# Side-chain swaps in a minibinder against a DUF3368 domain-containing protein

The target was a DUF3368 domain-containing protein from Anaerolineae.

Target sequence: MATGLVLVDNTVLTNYALIARPDLVTDLRGVEFATTPEVMAEYQAGVTGRGMPVAVWDSLPQLTLNPAELRFADRLLPRLGRGERSCLAVAVHRQGAIACDDAVARREAQRLGLIVTGTIGILVVNIRQTRLTIADGNAILAGLIALGYRSPLADLSDLI

Starting binder sequence: MELDRFRLNADTVSLKQLSPDVFAVLLQNDDDPARDMDYVHRATREEAEAAYRFRVRWVERFNA

Predicted complex (target, then binder):
Amino acid sequence: MATGLVLVDNTVLTNYALIARPDLVTDLRGVEFATTPEVMAEYQAGVTGRGMPVAVWDSLPQLTLNPAELRFADRLLPRLGRGERSCLAVAVHRQGAIACDDAVARREAQRLGLIVTGTIGILVVNIRQTRLTIADGNAILAGLIALGYRSPLADLSDLI
Amino acid sequence: MELDRFRLNADTVSLKQLSPDVFAVLLQNDDDPARDMDYVHRATREEAEAAYRFRVRWVERFNA
Repeated sequence: MATGLVLVDNTVLTNYALIARPDLVTDLRGVEFATTPEVMAEYQAGVTGRGMPVAVWDSLPQLTLNPAELRFADRLLPRLGRGERSCLAVAVHRQGAIACDDAVARREAQRLGLIVTGTIGILVVNIRQTRLTIADGNAILAGLIALGYRSPLADLSDLI
Repeated sequence: MELDRFRLNADTVSLKQLSPDVFAVLLQNDDDPARDMDYVHRATREEAEAAYRFRVRWVERFNA
């Protein structure tokens, strides 16, 4: 049933690029992260204005929506961004999960019955796979908060 | 503080209070890292319990 596929939206890609740790996404065992051209266009626009390299995510697959997925994405609420709608459409049709941090997108994913994760969930799984210590994860989270990430918590230990 | 827990096969759904205004619902799986990533939070226990019950139903359906 589950495919191990996780669609990653712009906010999560941006966070892991800002801390220079794309490996925490690409190197997780048993998880097939992917994004969409729509998300990548949003990411590229955001980082071009900041002078950050786009090549950070060159190894991340981009999944092109098929016609059924495009029609589904068009029916989603307009206040969702194009990247968010594309990820939701692919995740629904390919039985995947979504990694996103935006509250509206997360609620829509839950309404659609999708497994939802994000920046914090990815840190937690890296700790559970022993790729990070709890102290390392907390340091990364503190760095993201200092950069403007709105986290509901500052200590990951209760989630392990 | 763990407030409730449901386990079926390799899936565990837990409801935790992390602070007075932060309640978390986790779906964890011993065998499947993609399902070991589900994390949500809510500001009230009532909202968190709804999210918890939704995940319990999801796990039951998936394992049926």

Every structure and effect reported here was computed by prediction, and none was measured.

## The binder's helix and the loop before strand 4

The first step applied R55V to the starting design, which served as the baseline until a variant surpassed it. R55, on the binder's helix, only grazed target Q110. The swap was predicted to be very harmful. The variant could not be placed reliably on the target, a loss that so faint a contact did not explain.

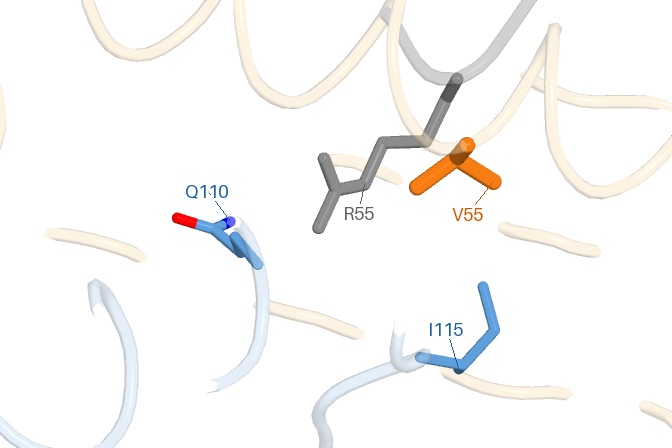
R55V near target Q110 and I115, with the old side chain in gray, the new one in orange and target residues in blue. These views use one predicted model apiece and draw its polar contacts as dashes; some don't hold up in repeat predictions, and the text doesn't count them.

The second step combined A24P/L27D/R35W. In the binder's strand 3, A24 brushed target L159 and L27 brushed target I115, while R35, in the following loop, rested against I115. This variant was expected to be a much weaker binder, and its position on the target became uncertain. Proline lacks the backbone NH used in strand pairing, and aspartate is a poor substitute for a nonpolar side chain, but no swap could be blamed individually.

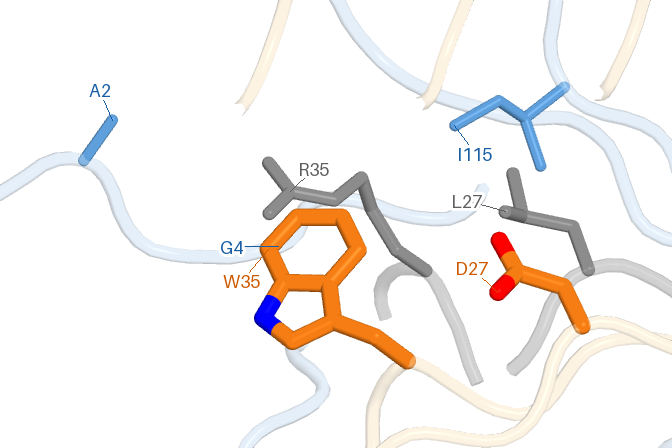
R35W and L27D with target A2, G4 and I115.

Next, R35E alone altered the loop arginine lying against target I115. It was predicted to be severely harmful, with no dependable binding arrangement remaining. The charge reversal or the shorter side chain may have been responsible, although R35 had no salt bridge with the target to lose.

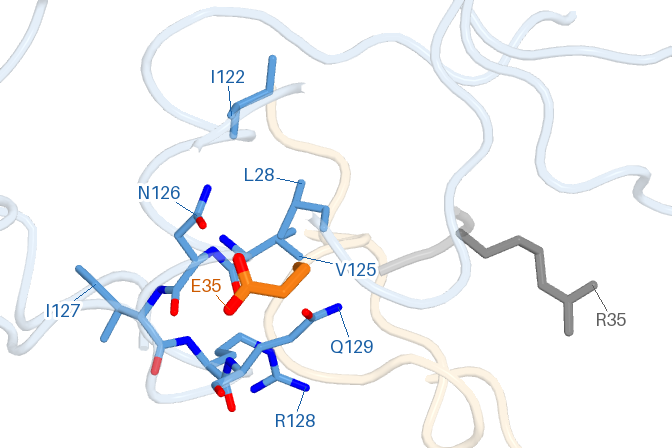
R35E laid onto the baseline pose, with target residues including V125, R128 and Q129.

F62R replaced a phenylalanine near the end of the binder's helix that lay against target M1. The prediction was that the swap was harmless, and the baseline was retained. Arginine made no persistent contact, which suggested that this packing against the target's terminus contributed little.

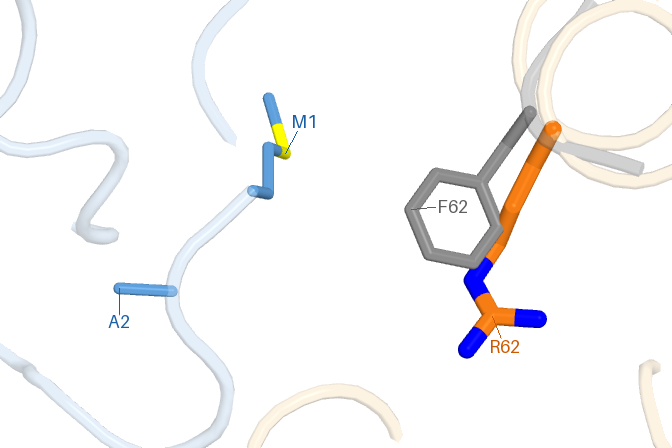
F62R beside target M1 and A2.

The fifth step, L18F/D36K/M37Y, touched three parts of the binder. L18, in strand 2, leaned on target D158, and loop residue D36 formed a salt bridge with target R128. M37, in strand 4, nestled among target V31, F33, T117 and V125 and hydrogen-bonded through the backbone to T117. A far weaker binder was expected, and no trustworthy placement emerged. Lysine would have faced the like charge of R128, and a rigid tyrosine might not have fitted where flexible methionine did, but these possibilities were not separated.

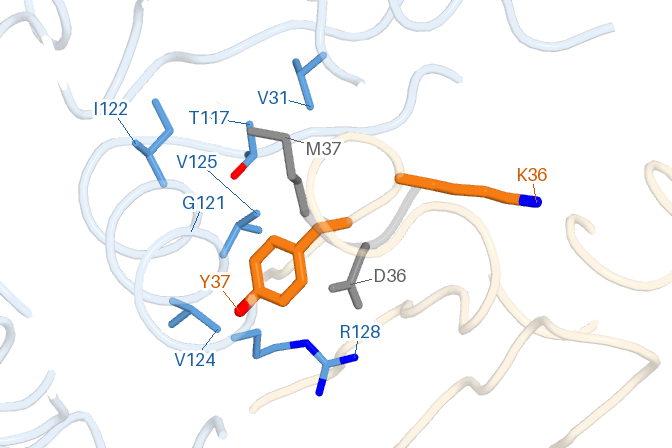
M37Y and D36K laid onto the baseline pose, with target residues including V31, T117, V125 and R128.

R55H returned to the helix arginine at the fringe of target Q110. The variant was expected to be a weaker binder, though the drop was smaller than with valine. Its docking was again uncertain. Histidine is polar, but offers neither the reach nor the dependable positive charge of arginine, and either might have mattered in this design.

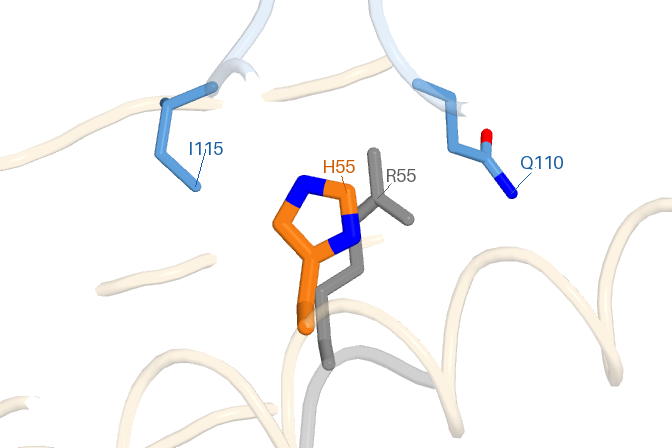
R55H near target Q110 and I115.

## Strand 4 and its surroundings

H41G removed a side chain in the binder's strand 4 that packed against target P152. The swap was predicted to be harmless, and it was not carried forward. Glycine scarcely reached P152, and the binder shifted. Its P33 moved from target G30 to Q129, its A34 moved from target G4 to G30, and its M37 left target V31, while its D38 gained a backbone hydrogen bond to target T117. The histidine ring thus appeared dispensable.

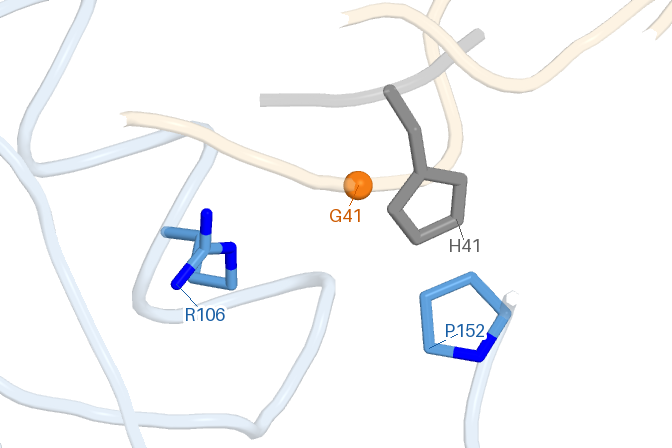
H41G with target R106 and P152.

The eighth step, R55E, put a negative charge in place of the helix arginine that skimmed target Q110. This was predicted to be highly harmful, and the complex was left poorly defined. Valine, histidine and glutamate had all fared worse than arginine in the starting design, which implied a role in that setting that its marginal contact did not reveal.

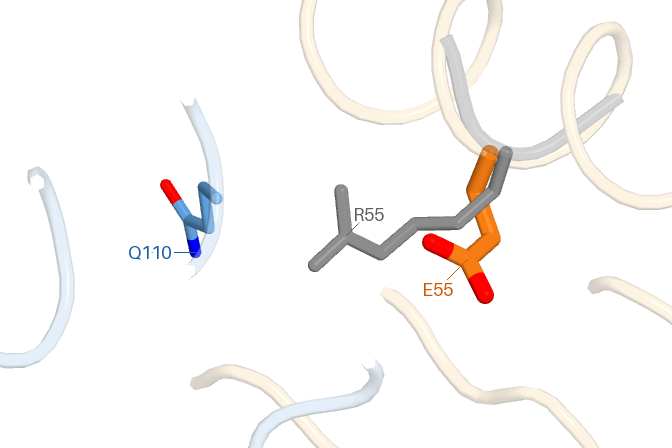
R55E laid onto the baseline pose, beside target Q110.

Y39A trimmed a strand 4 tyrosine that packed on target I120 and L159 and made backbone hydrogen bonds with target R106 and V116. The resulting design was expected to be a weaker binder. It had no well-determined position on the target. Alanine can still form backbone hydrogen bonds, so the likelier cause was the loss of side-chain bulk supporting the strand.

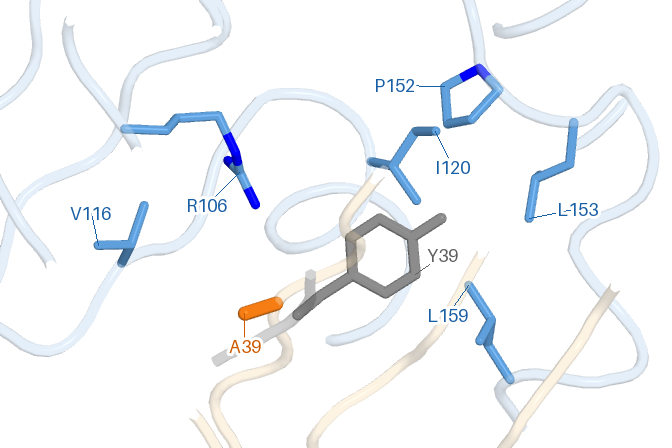
Y39A with target residues including R106, V116, I120 and L159.

D38N exchanged a strand 4 carboxylate for an amide of similar size. The aspartate had lain against target I115 and hydrogen-bonded to the backbone of target V116. The swap was predicted to be helpful, and the variant became the baseline.

The binder settled differently, with N38 making a backbone hydrogen bond to target T117 and packing on V124. Binder N29 gained a backbone hydrogen bond to target R128, binder M37 reached target I115, and binder A34 moved from target G4 to G30. Binder L18 and P33 lost their contacts with target D158 and G30, respectively. A neutral amide was probably easier than a charge to accommodate on this largely nonpolar surface.

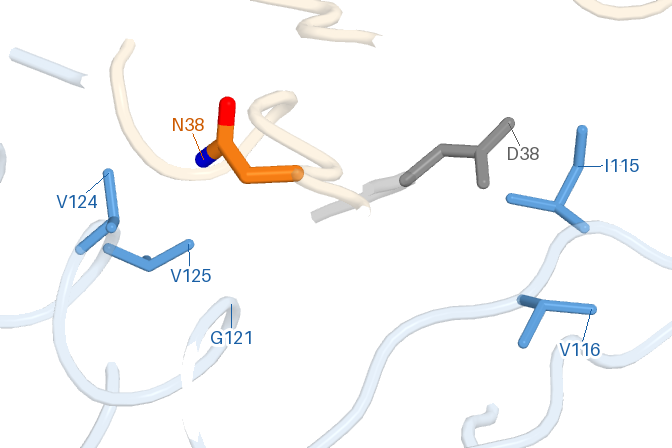
D38N with target I115, V116, G121, V124 and V125.

On the new baseline, A34K lengthened the loop alanine that sat against target G30. The variant was expected to be a far weaker binder, and it could not be docked with any certainty. A glycine allows a close approach, so lysine may have lacked room, and its charge may have been unwelcome near target R29.

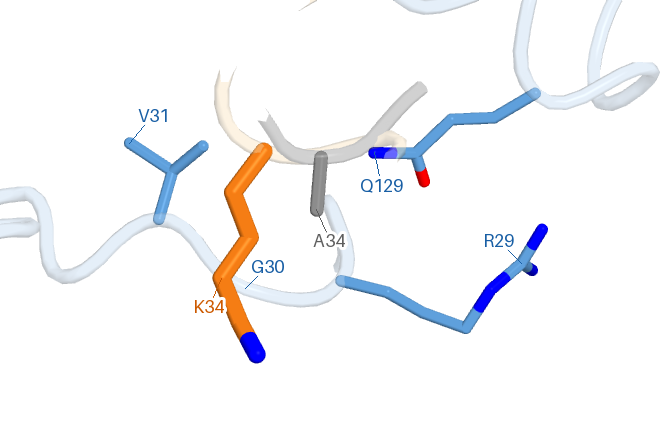
A34K laid onto the baseline pose, with target R29, G30, V31 and Q129.

The twelfth step was H41S, at a strand 4 histidine that by then made only glancing contact with target R106 and Q110. A much stronger binder was expected, and the swap joined D38N in the baseline. Serine merely brushed R106, so no new contact accounted for the gain. Removing the ring may have eased the approach to the target while preserving more backbone restraint than glycine would. The glycine variant had been made before D38N, however, so the two were not directly comparable.

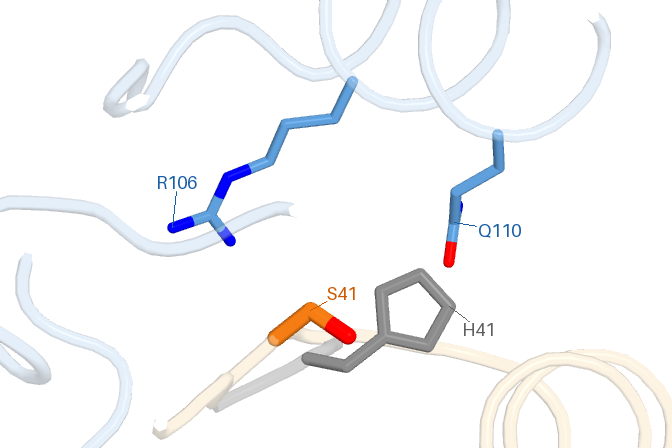
H41S near target R106 and Q110.

R35E was then repeated on this baseline, where the loop arginine had just a slight contact with target M1. Once more the swap was predicted to be very harmful, and the binder lost its well-defined placement. The contacts did not explain this. The same result in two backgrounds suggested an effect on loop shape or overall charge.

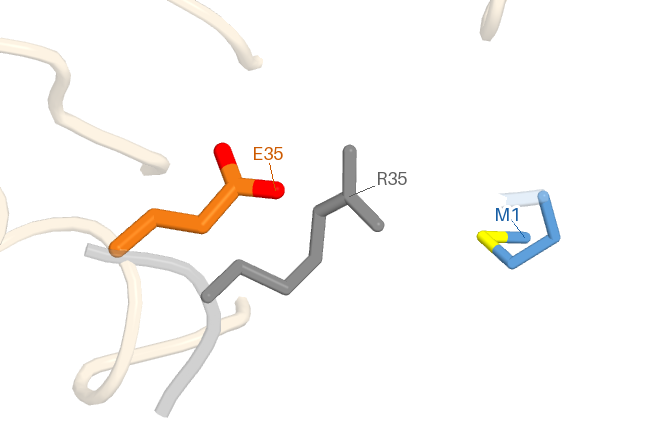
R35E laid onto the baseline pose, beside target M1.

## The helix face and the sheet

The fourteenth step introduced N9G/A51Y/R55T. Binder loop residue N9 had no lasting contact with the target. On the helix, A51 grazed target Q110, while R55 now packed on target I115 and hydrogen-bonded to the backbone of V116. Together the swaps were predicted to be helpful, and all three entered the baseline.

G9 stayed clear of the target. Y51 packed against target Q110 and V116 and took over the hydrogen bond to the V116 backbone, while T55 kept the contact with I115. Binder M37 also gained packing on target V116, as did binder F54 on target Q110. Tyrosine may have assumed the role of arginine, which would explain why R55 could now be replaced, but no swap was tested alone.

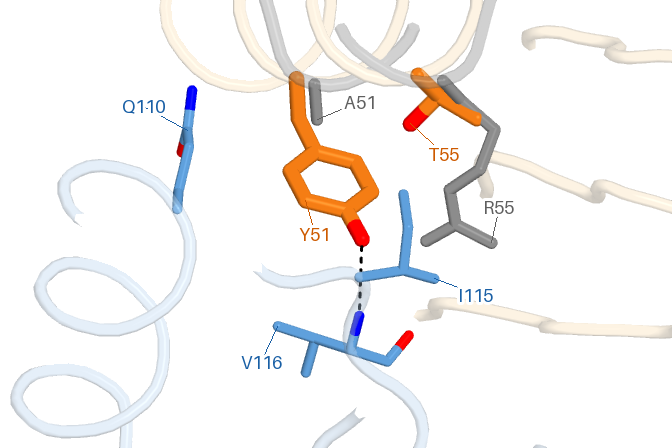
A51Y and R55T with target Q110, I115 and V116.

L18H/Y39Q/A50Q made three binder positions more polar. L18, in strand 2, rested on target L159; Y39, in strand 4, lay against target R106 and V116; and A50, on the helix, just reached target Q110. The combination was predicted to be harmless and was not adopted. H18 packed on target L153, Q39 kept only light contact with R106 and V116, and Q50 still skimmed Q110. Binder V40 gained contact with target P152 as binder N38 lost target V124. These positions seemed tolerant, although opposing effects could have cancelled.

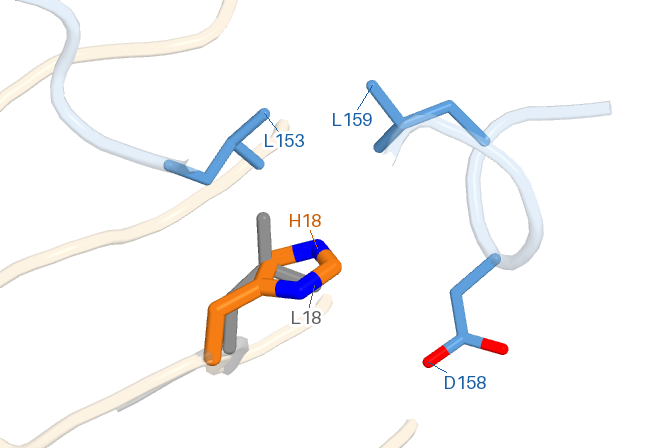
L18H with target L153, D158 and L159.

Y39W enlarged the strand 4 ring lying against target R106 and V116. The variant was expected to be neither a stronger nor a weaker binder, so tyrosine stayed. Tryptophan retained the packing on V116 alone. Taken with the glutamine result, this suggested that position 39 accepted various sizeable side chains in the shifted arrangement, whereas alanine had been insufficient in the original one.

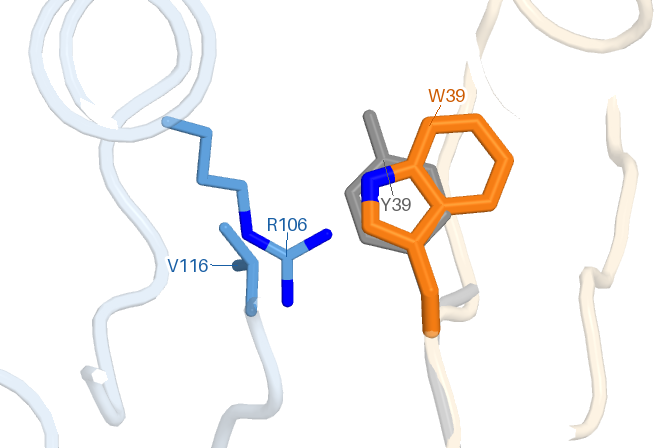
Y39W beside target R106 and V116.

V22A shortened a strand 3 valine that touched target P152. This swap, too, was predicted to be harmless, leaving the baseline unchanged. Alanine still reached P152, and binder R42 gained a hydrogen bond to the backbone of target S151. Binder L18, D36 and V40 lost packing on target L159, V125 and L153, respectively. A methyl group apparently sufficed for the proline contact.

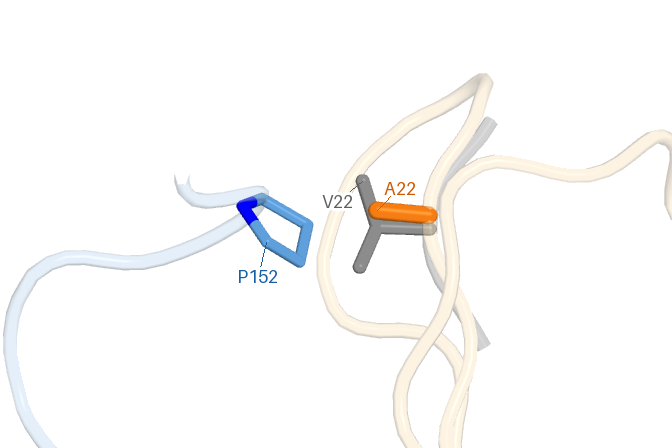
V22A beside target P152.

V40E placed a charge at the strand 4 valine that packed among target I120, L153 and L159 and made a backbone hydrogen bond to target R106. The design was expected to be a much weaker binder. Glutamate kept the hydrogen bond and the I120 contact but lost both leucines. Binder N29 also lost its backbone hydrogen bond to target R128, and binder M37 drew away from target A97 and V116. Burying a carboxylate in this hydrophobic patch was probably costly enough to loosen the strand elsewhere.

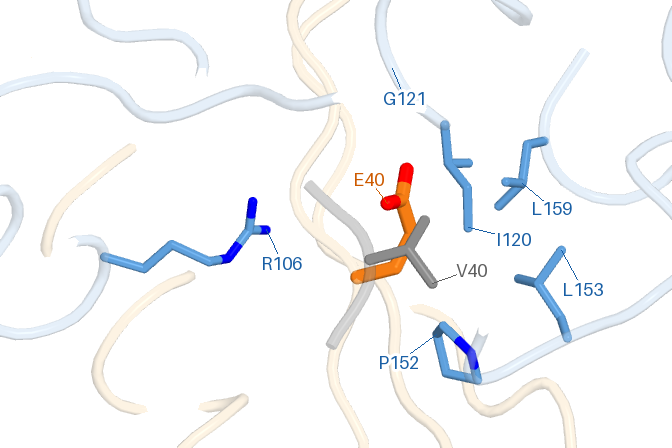
V40E with target residues including R106, I120, L153 and L159.

Y51A/T55R/W58F reversed two earlier helix swaps and reduced a third side chain. Y51 had packed on target Q110 and V116 and hydrogen-bonded to the V116 backbone, while T55 and W58 both lay against target I115. The set was predicted to be harmful and was discarded.

R55 regained the hydrogen bond to V116 and F58 still packed on I115, but A51 hardly reached Q110. Binder Y39 picked up target Q110, whereas binder F54 lost it, binder M37 lost target V116 and binder L18 lost target L159. The result was consistent with Y51 and T55 covering this surface better than the original pair, although W58F could also have contributed.

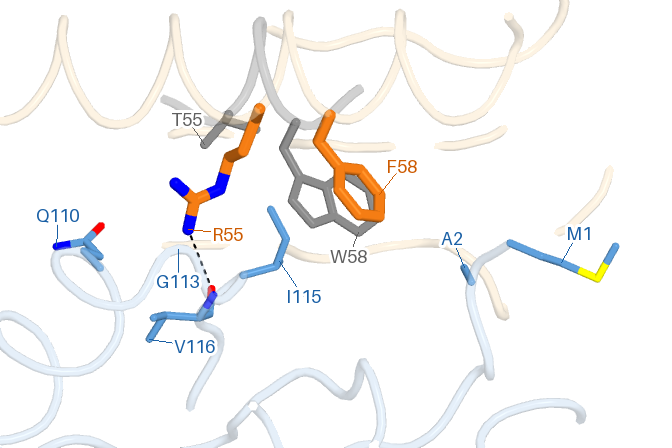
W58F and T55R with target residues including Q110, G113, I115 and V116.

## The assembled interface

The best design overall was the one from step 14, which carried N9G/D38N/H41S/A51Y/R55T. It was expected to be a far stronger binder than the starting design, and its interface was predicted with confidence.

Final binder sequence: MELDRFRLGADTVSLKQLSPDVFAVLLQNDDDPARDMNYVSRATREEAEAYYRFTVRWVERFNA

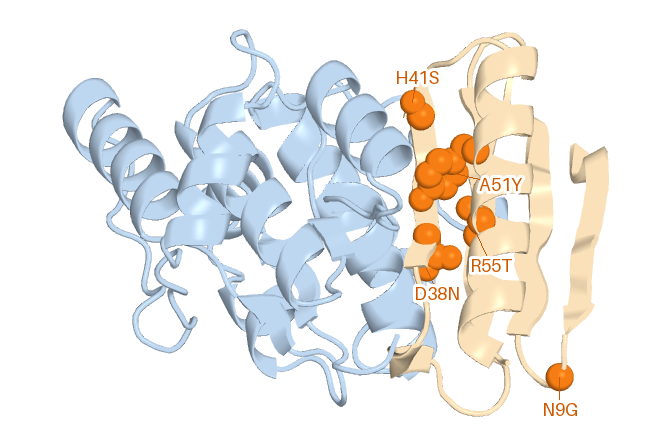
The final complex, with the target in pale blue, the binder in pale orange and the side chains that differ from the start as orange spheres.

The predictions favored an interface built around the binder's strand 4, with backbone hydrogen bonds from N38 to target T117 and from V40 to target R106. Along that strand they favored a neutral amide at 38, a hydrophobic residue at 40 facing target I120, L153 and L159, and a small serine at 41. Position 39 accepted several larger side chains. M37 packed against target A97, I115, V116 and T117, though it was never varied alone.

On the binder's helix, the favored arrangement paired tyrosine at 51, hydrogen-bonded to the target V116 backbone, with threonine at 55, while F54 and W58 helped cover target I115. In the binder's loop, the modelled interface retained a small residue at 34 against target G30, arginine at 35, and aspartate at 36 paired with target R128. Binder positions 22 and 62 appeared more forgiving.

The changes to avoid, according to the predictions, were glutamate at binder position 35 or 40, lysine at 34 and, in the starting design, alanine at 39. Replacing R55 was also disfavored in that design and was accepted only in a later one that supplied tyrosine at 51.